Side-chain recognition between a nanobody and an archaeal DUF192 protein

The target was a DUF192 domain-containing protein from Archaea, possibly one domain of a longer chain: MIQNKTKNKILTDESKLLSNPWEQSKGLMFSKKKGDYGLIFDFGKERQVSLHMFFVFYSIDVLFLDSNKKVVDMKQGFKPFTTYTAKKRVKYVLELPNKVISLTNTSLGDLISIK

The starting binder was a nanobody of 126 residues: QVQLQESGGGLVQAGGSLTLSCAVSGLTFSLYNTGWFRQAPGKEREFVAAINSSGDRTYYTDSVKGRFTISRDNAKNTVFLQMNSLKPEDTAVYYCAAERPRKYGAGLLDQPGIYWGQGTQVTVSS

Folding the sequences together gives this model.
């Protein structure tokens, strides 16, 4: 479960933690319910992160978190076949269903709970 | 052992046409999404067109819609890009790419996950 503690909102009920390069390269999030899951990238330390949507045929929302799980960057409506580079160094990336950021009123500086 | 080999590039006058081909070996082609990207000098590699593994969905960048057509032949392990009404702005190295379908997930740019060809030069003269 991923929750915005600052706004007291659930971002997703189901989530998959990806903590090593093998898992991260597979993108193995299988949901039984469309729109009810997220992917969690844990890089172990803060780093620069660039994402791509190559061969993804739908938009998603993305949260970029520092080591304190504070939102330091966001990408709403991340479109198919585009790239995005986080504006800050981050330890976590959360890939969420489209529109979750707007529906939960998630903002920069919000604190996120994972599990 | 995975190989993507582009062909069909060259020099063409503005308004002309080219057909690019990409022969794919070393993977089960029918399981992979395929597409074309391009990179002009001094610019980042950009998406051009994609087609899903079954061939029934396509996607194009706005600047090529109506001019370019992607297709694939799963029996021949080949993806094609028909380029019509070429403009000087289409000048670039064109790369074939393949990746398995994903559910939810931007990929990391620095992680293995997309197979790339070596590229073929397309030059459109004014």
């Amino acid at each position: 479960m991923i929750q915005n503690k600052t706004k007291n909102k659930i971002l997703t009920d189901e989530s998959k933690l990806l903590s090593n390069p093998w898992e991260q390269s597979k993108g193995l999030m299988f949901s039984k319910k469309k729109g009810d899951y997220g992917l969690i990238f844990d890089f172990g330390k803060e780093r620069q992160v660039s994402l791509h949507m190559f061969f993804v045929f739908y938009s998603i929302d993305v949260l970029f978190l520092d080591s304190n799980k504070k939102v330091v960057d966001m990408k709403q409506g991340f479109k198919p076949f585009t790239t995005y580079t986080a504006k800050k160094r981050v330890k976590y990336v959360l890939e969420l269903p489209n529109k979750v950021i707007s529906l939960t009123n998630t903002s920069l500086g919000d604190l996120i709970s994972i599990k | 052992q995975v190989q993507l080999q582009e062909s069909g590039g060259g020099l063409v006058q503005a308004g002309g046409s080219l057909t690019l081909s990409c022969a794919v070996s070393g993977l089960t082609f029918s399981l992979y999404n395929t597409g074309w990207f391009r990179q002009a000098p001094g610019k980042e590699r950009e998406f051009v067109a994609a087609i899903n593994s079954s061939g029934d969905r396509t996607y194009y960048t706005d600047s090529v819609k109506g001019r370019f057509t992607i297709s694939r032949d799963n029996a021949k392990n080949t993806v094609f890009l028909q380029m019509n009404s070429l403009k000087p702005e289409d000048t670039a190295v064109y790369y074939c790419a393949a990746e398995r379908p994903r559910k939810y997930g931007a990929g990391l740019l620095d992680q293995p996950g997309i197979y790339w060809g070596q590229g073929t030069q397309v030059t459109v003269s004014s």

The site combined an aromatic target loop bearing Phe54, Phe55 and Phe57, the neighboring Phe81, and a strand running from Ser50 to His52. Arg47, Glu95 and the stretch from Pro21 to Met29 also bordered it. Residues are numbered sequentially along each chain, without an antibody scheme. Every structure and binding outcome described here was computed, not measured. Each mutant was compared with its parent, the best design up to that point.

1. The first mutant combined G35P in CDR1 with A97R in CDR3. Gly35 and Ala97 had only grazed target Phe55. Should these edits be adopted, the prediction ran, the target would be held more weakly, so the parent was kept. Arg97 hydrogen-bonded to target His52, and Pro35 made no lasting contact. Binder Phe47 moved from target Phe81 to Phe54, while binder Glu99 and Ile114 lost their aromatic partners. The larger residues may have disturbed the seating of the phenylalanine loop.

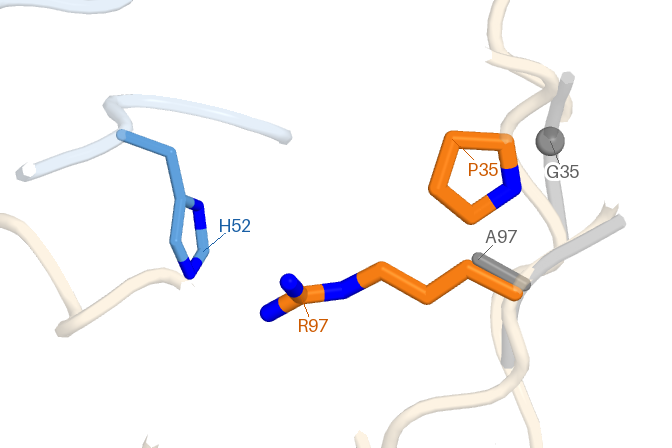
G35P and A97R near target His52, with the old binder laid onto the new pose; old side chains are gray, new ones orange and target residues blue. Dashes in these pictures mark polar contacts in a single prediction; the description keeps to bonds found in a majority of the models.

2. L108I and D110Y altered CDR3, where Leu108 had rested on target Phe43 and Asp110 had formed a salt bridge with target Arg47. Given these edits, the model expected diminished binding, and the parent stayed. Ile108 reached target Phe41 as well as Phe43, but Tyr110 found no steady partner. Loss of the charge pair was a plausible cause.

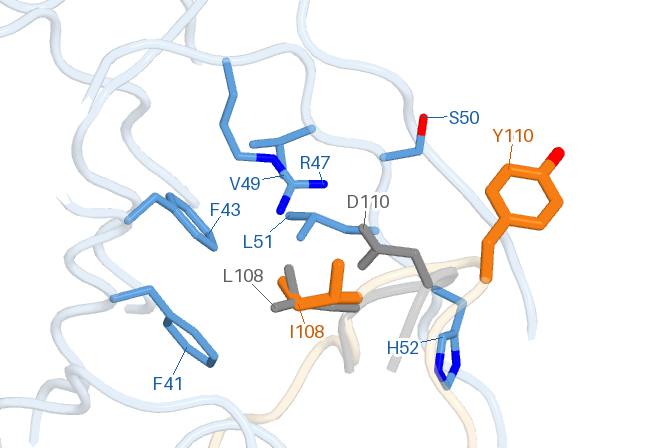
L108I and D110Y with target Phe41, Phe43, Arg47 and Ser50 to His52.

3. K103Y and L109R also fell in CDR3. Lys103 had brushed target Gly27, Met29 and Tyr37. Leu109 had paired its backbone with target Ser50 and lain against Ser50, His52 and Thr83. When the edits were introduced, predicted binding was essentially unchanged, and neither was retained. Tyr103 met target Leu28, Lys33 and Tyr37. Arg109 preserved the leucine's contacts and added target Leu51, probably because its aliphatic stem could stand in for leucine.

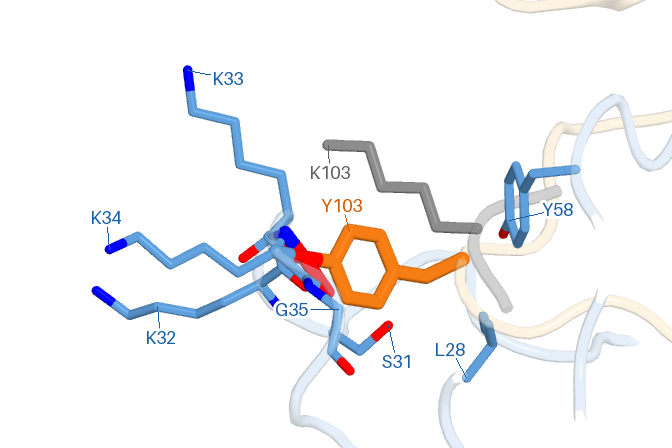
K103Y with target Leu28, Ser31 to Gly35, and Tyr58.

4. S53W in CDR2 accompanied Q111L in CDR3. Ser53 had lacked a steady contact, and Gln111 had skimmed target Pro21, Gln24 and Ser25. With these edits, the target was predicted to be held about equally tightly, so the parent stood. Trp53 remained unengaged, while Leu111 settled on target Pro21 and Ser25. Added nonpolar surface at these margins apparently offered little.

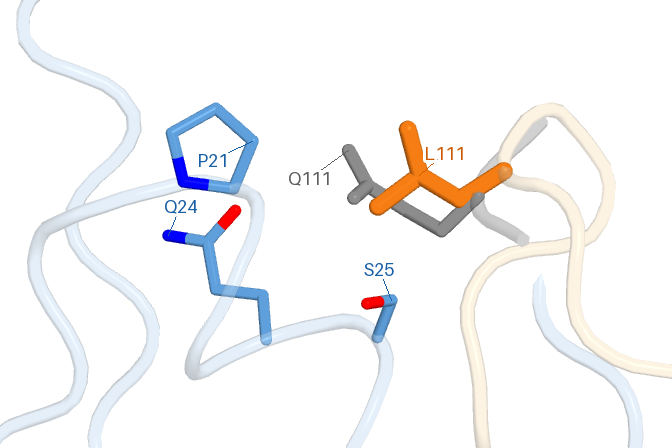
Q111L with target Pro21, Gln24 and Ser25.

5. Y104L and A106N changed the middle of CDR3. Tyr104 had leaned on target Tyr37 and Tyr58. Ala106 had touched target Met53 and hydrogen-bonded through its backbone to target Glu95. Given this pair, the model expected greatly diminished binding, and the mutant was dropped. No reliable pose emerged, so its contacts could not be read. A polar amide may have suited the nonpolar surroundings of position 106 poorly, although Leu104 could also have been responsible.

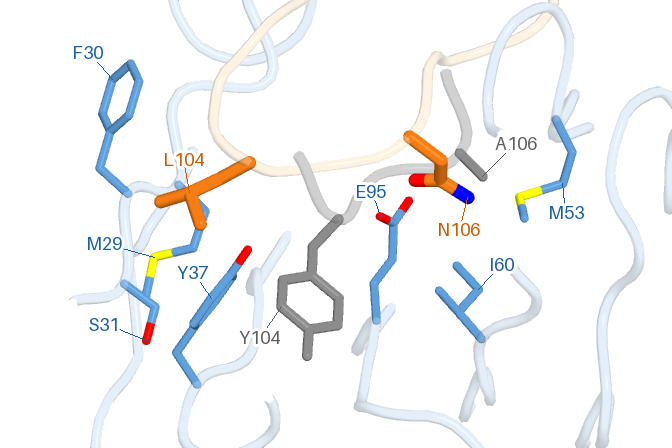
Y104L and A106N, laid onto the parent's pose, with target Met29, Tyr37, Met53, Ile60 and Glu95.

6. N33G removed a CDR1 side chain from target Phe55, and D110T replaced the CDR3 partner of target Arg47. When both entered the parent, predicted binding weakened, and they were discarded. The model could not place this mutant with confidence. Either the lost packing or the lost negative charge might have mattered.

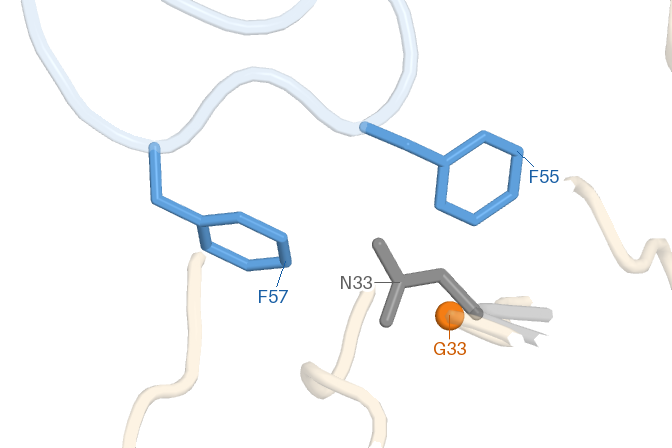
N33G with target Phe55 and Phe57.

7. A106Y enlarged the CDR3 alanine beside target Met53 and Glu95, while L109S shortened the leucine lying over target Ser50, His52 and Thr83. Should these edits be adopted, the target was expected to be held more weakly, and the parent remained. Tyr106 contacted target Leu51, Val93 and Glu95 but lost the backbone hydrogen bond. Ser109 kept its pairing with target Ser50 but no longer covered His52 or Thr83. The pair seemed to be too bulky at one position, too short at the other, or both.

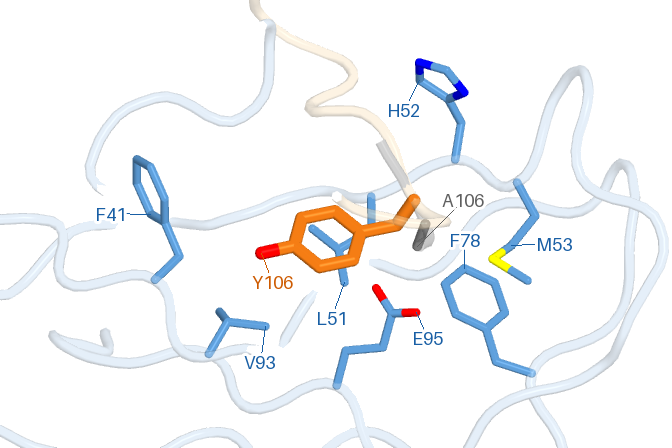
A106Y with target Phe41, Leu51, Met53, Val93 and Glu95.

8. A50F in CDR2 was joined by L108M in CDR3. Ala50 had sat against target Phe55 and Phe81, and Leu108 against target Phe43. Given the two edits, the model expected diminished binding, so neither was kept. Binder Phe50 met target Phe30, Phe55 and Phe57 but left Phe81. Met108 spread across target Phe41, Phe43, Val49 and Leu51. These broader contacts did not explain the decline.

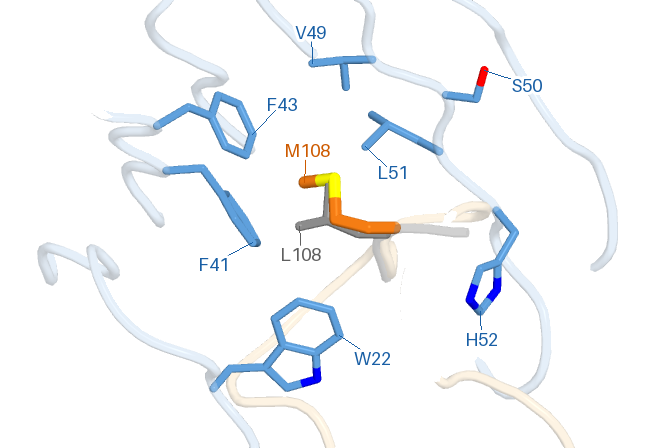
L108M with target Trp22, Phe41, Phe43, Val49 and Leu51.

9. R102Y and D110W put aromatic rings into CDR3. Arg102 had lightly touched target Gln24, Lys26, Gly27 and Val56, and Asp110 had paired with target Arg47. When these edits were introduced, predicted binding was greatly weakened, and the parent was retained. No trustworthy pose was obtained. Every mutant lacking Asp110 had now fared worse, which implicated the salt bridge, though each carried a second edit.

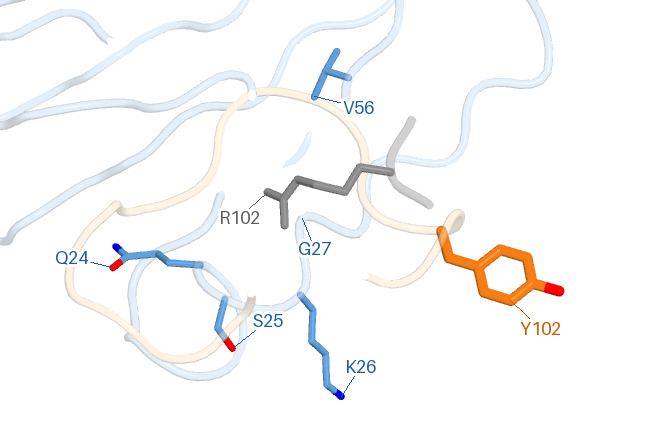
R102Y, laid onto the parent's pose, with target Gln24 to Gly27 and Val56.

10. P101A and Y104R lay in CDR3. Pro101 had made no consistent contact, whereas Tyr104 had rested on target Tyr37 and Tyr58. With these edits, the target was predicted to be held more tightly, and the mutant became the parent. Arg104 hydrogen-bonded to the backbones of target Tyr37 and Glu95 and lay along Tyr37 and Leu39. Binder Lys103 gained a backbone hydrogen bond to target Tyr58. Arginine offered reach and hydrogen-bond donors that leucine had lacked, but Ala101, though still unengaged, may have helped by relaxing the loop.

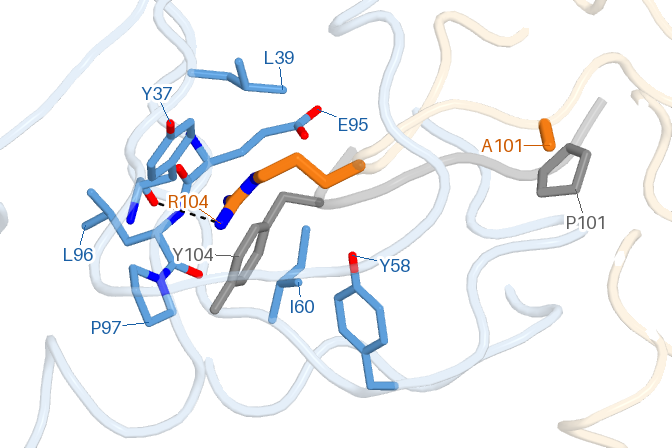
Y104R and P101A with target Tyr37, Leu39, Tyr58 and Glu95.

11. I51K in CDR2 was paired with R102N in CDR3. Ile51 had grazed target Phe57, and Arg102 had grazed target Lys26, Leu28 and His52. Given these edits, the model expected improved binding, and both were carried forward. Lys51 and Asn102 made only slight contacts, but their neighbors shifted. Binder Lys103 exchanged its bond to target Tyr58 for backbone pairing with target Lys26. Arg104 lost its bond to target Tyr37 and met Ser25, while binder Gly105 bonded to target Glu95. A small, neutral residue at 102 may have let the loop settle near the target lysine.

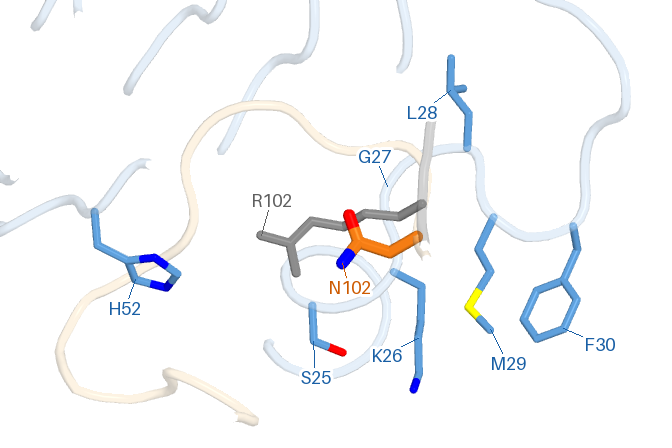
R102N with target Ser25 to Phe30 and His52.

12. R100L and Q111R altered CDR3 residues that had rested on target Met29 and Pro21, respectively. When they were introduced, predicted binding weakened, so the parent stayed. Leu100 lost steady contact, and binder Lys103 lost its backbone pairing with target Lys26 and Leu28. Arg111 kept its contact with target Pro21 and hydrogen-bonded to Gln24, but came close to target Arg47. Charge repulsion and a loosened loop were both plausible causes.

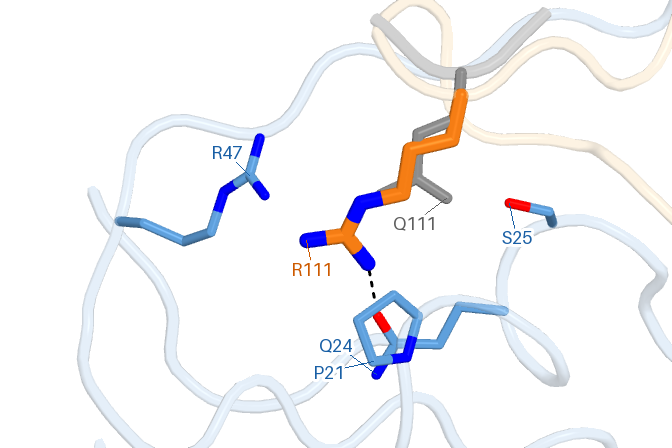
Q111R with target Pro21, Gln24, Ser25 and Arg47.

13. N33T in CDR1 came with A106G in CDR3. Asn33 had touched target Phe55. Ala106 by now nestled against target Leu51 and Phe78 while bonding to Glu95. Should these edits be adopted, the target was expected to be held far more weakly, and they were set aside. Thr33 reached target Phe55 and Phe57. Gly106 kept the backbone bond but lost the nonpolar contacts, and binder Lys103 came unpaired from target Lys26 and Leu28. The alanine methyl group may have both filled a small recess and steadied the loop.

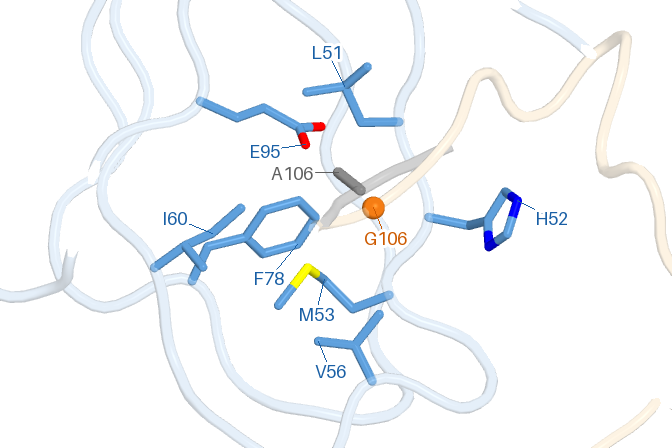
A106G with target Leu51, Met53, Phe78 and Glu95.

14. Y59A in CDR2 was combined with G113T in CDR3. Tyr59 had covered target Phe57, Pro80 and Phe81, and Gly113 had made no steady contact. Given these edits, the model expected improved binding, and this mutant became the parent. Ala59 still touched both target phenylalanines, while Thr113 just reached target Ser25. The contacts offered no clear explanation, although relief of crowding or a stiffer CDR3 was conceivable.

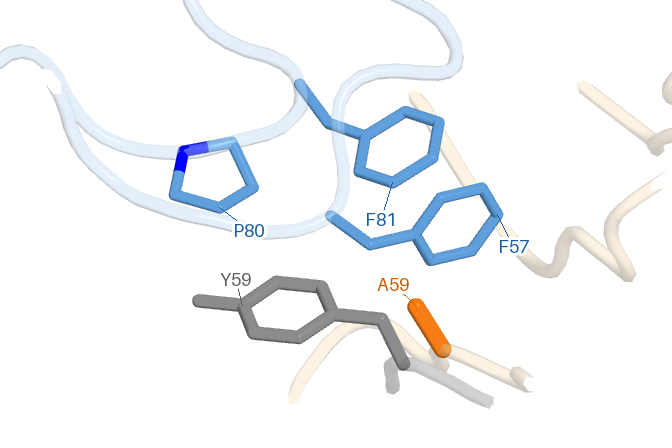
Y59A with target Phe57, Pro80 and Phe81.

15. R57F in CDR2 accompanied K103I in CDR3. Binder Arg57 had lain against target Phe57. Lys103 had paired its backbone with target Leu28 and rested on Leu28 and Met29. When the edits were introduced, predicted binding was greatly weakened, and the parent was kept. The new phenylalanine still met target Phe57, but binder Ala50 lost target Phe55 and Phe81, and Ala59 lost target Phe57. Ile103 retained only target Met29. Since tyrosine had been tolerated at 103 in an earlier parent, isoleucine's branching near the backbone was a likelier fault than lost charge. The CDR2 disturbance may have mattered as much.

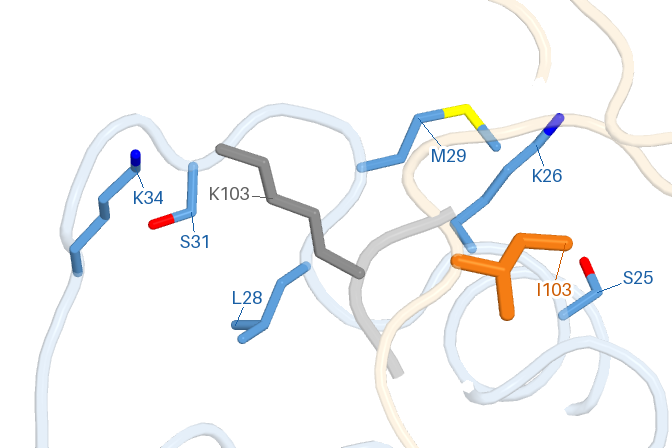
K103I with target Ser25, Lys26, Leu28, Met29, Ser31 and Lys34.

The best design was mutant 14, carrying I51K, Y59A, P101A, R102N, Y104R and G113T. Its interface was modelled with confidence, and it was predicted to bind far better than the starting nanobody.

Its sequence was: QVQLQESGGGLVQAGGSLTLSCAVSGLTFSLYNTGWFRQAPGKEREFVAAKNSSGDRTAYTDSVKGRFTISRDNAKNTVFLQMNSLKPEDTAVYYCAAERANKRGAGLLDQPTIYWGQGTQVTVSS

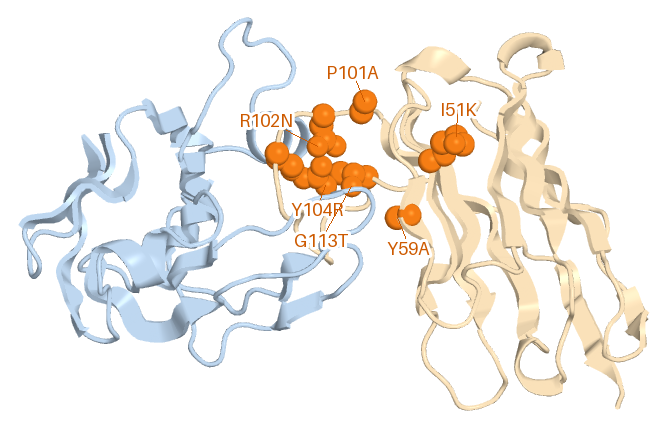
The final complex, with the target pale blue, the binder pale orange and side chains that differ from the start shown as orange spheres.

Because edits always came in pairs, preferences at single positions remained inferences. The predictions favored a CDR3 whose backbone bonded to the target: Lys103 to Leu28, Gly105 and Ala106 to Glu95, Gly107 to His52, and Leu109 to Ser50. Along this loop they favored a small neutral residue at binder position 102, arginine at 104, alanine at 106, leucine at 108, a side chain with aliphatic reach at 109, and aspartate at 110 facing target Arg47. Target Phe54, Phe55, Phe57 and Phe81 were best received by binder Phe37, Phe47 and Ile114 together with compact residues at 33, 50, 59 and 97. The predictions disfavored added bulk against that aromatic patch, removal of Asp110, positive charge near target Arg47, replacement of Ala106, and changes that broke the backbone pairing at Lys103.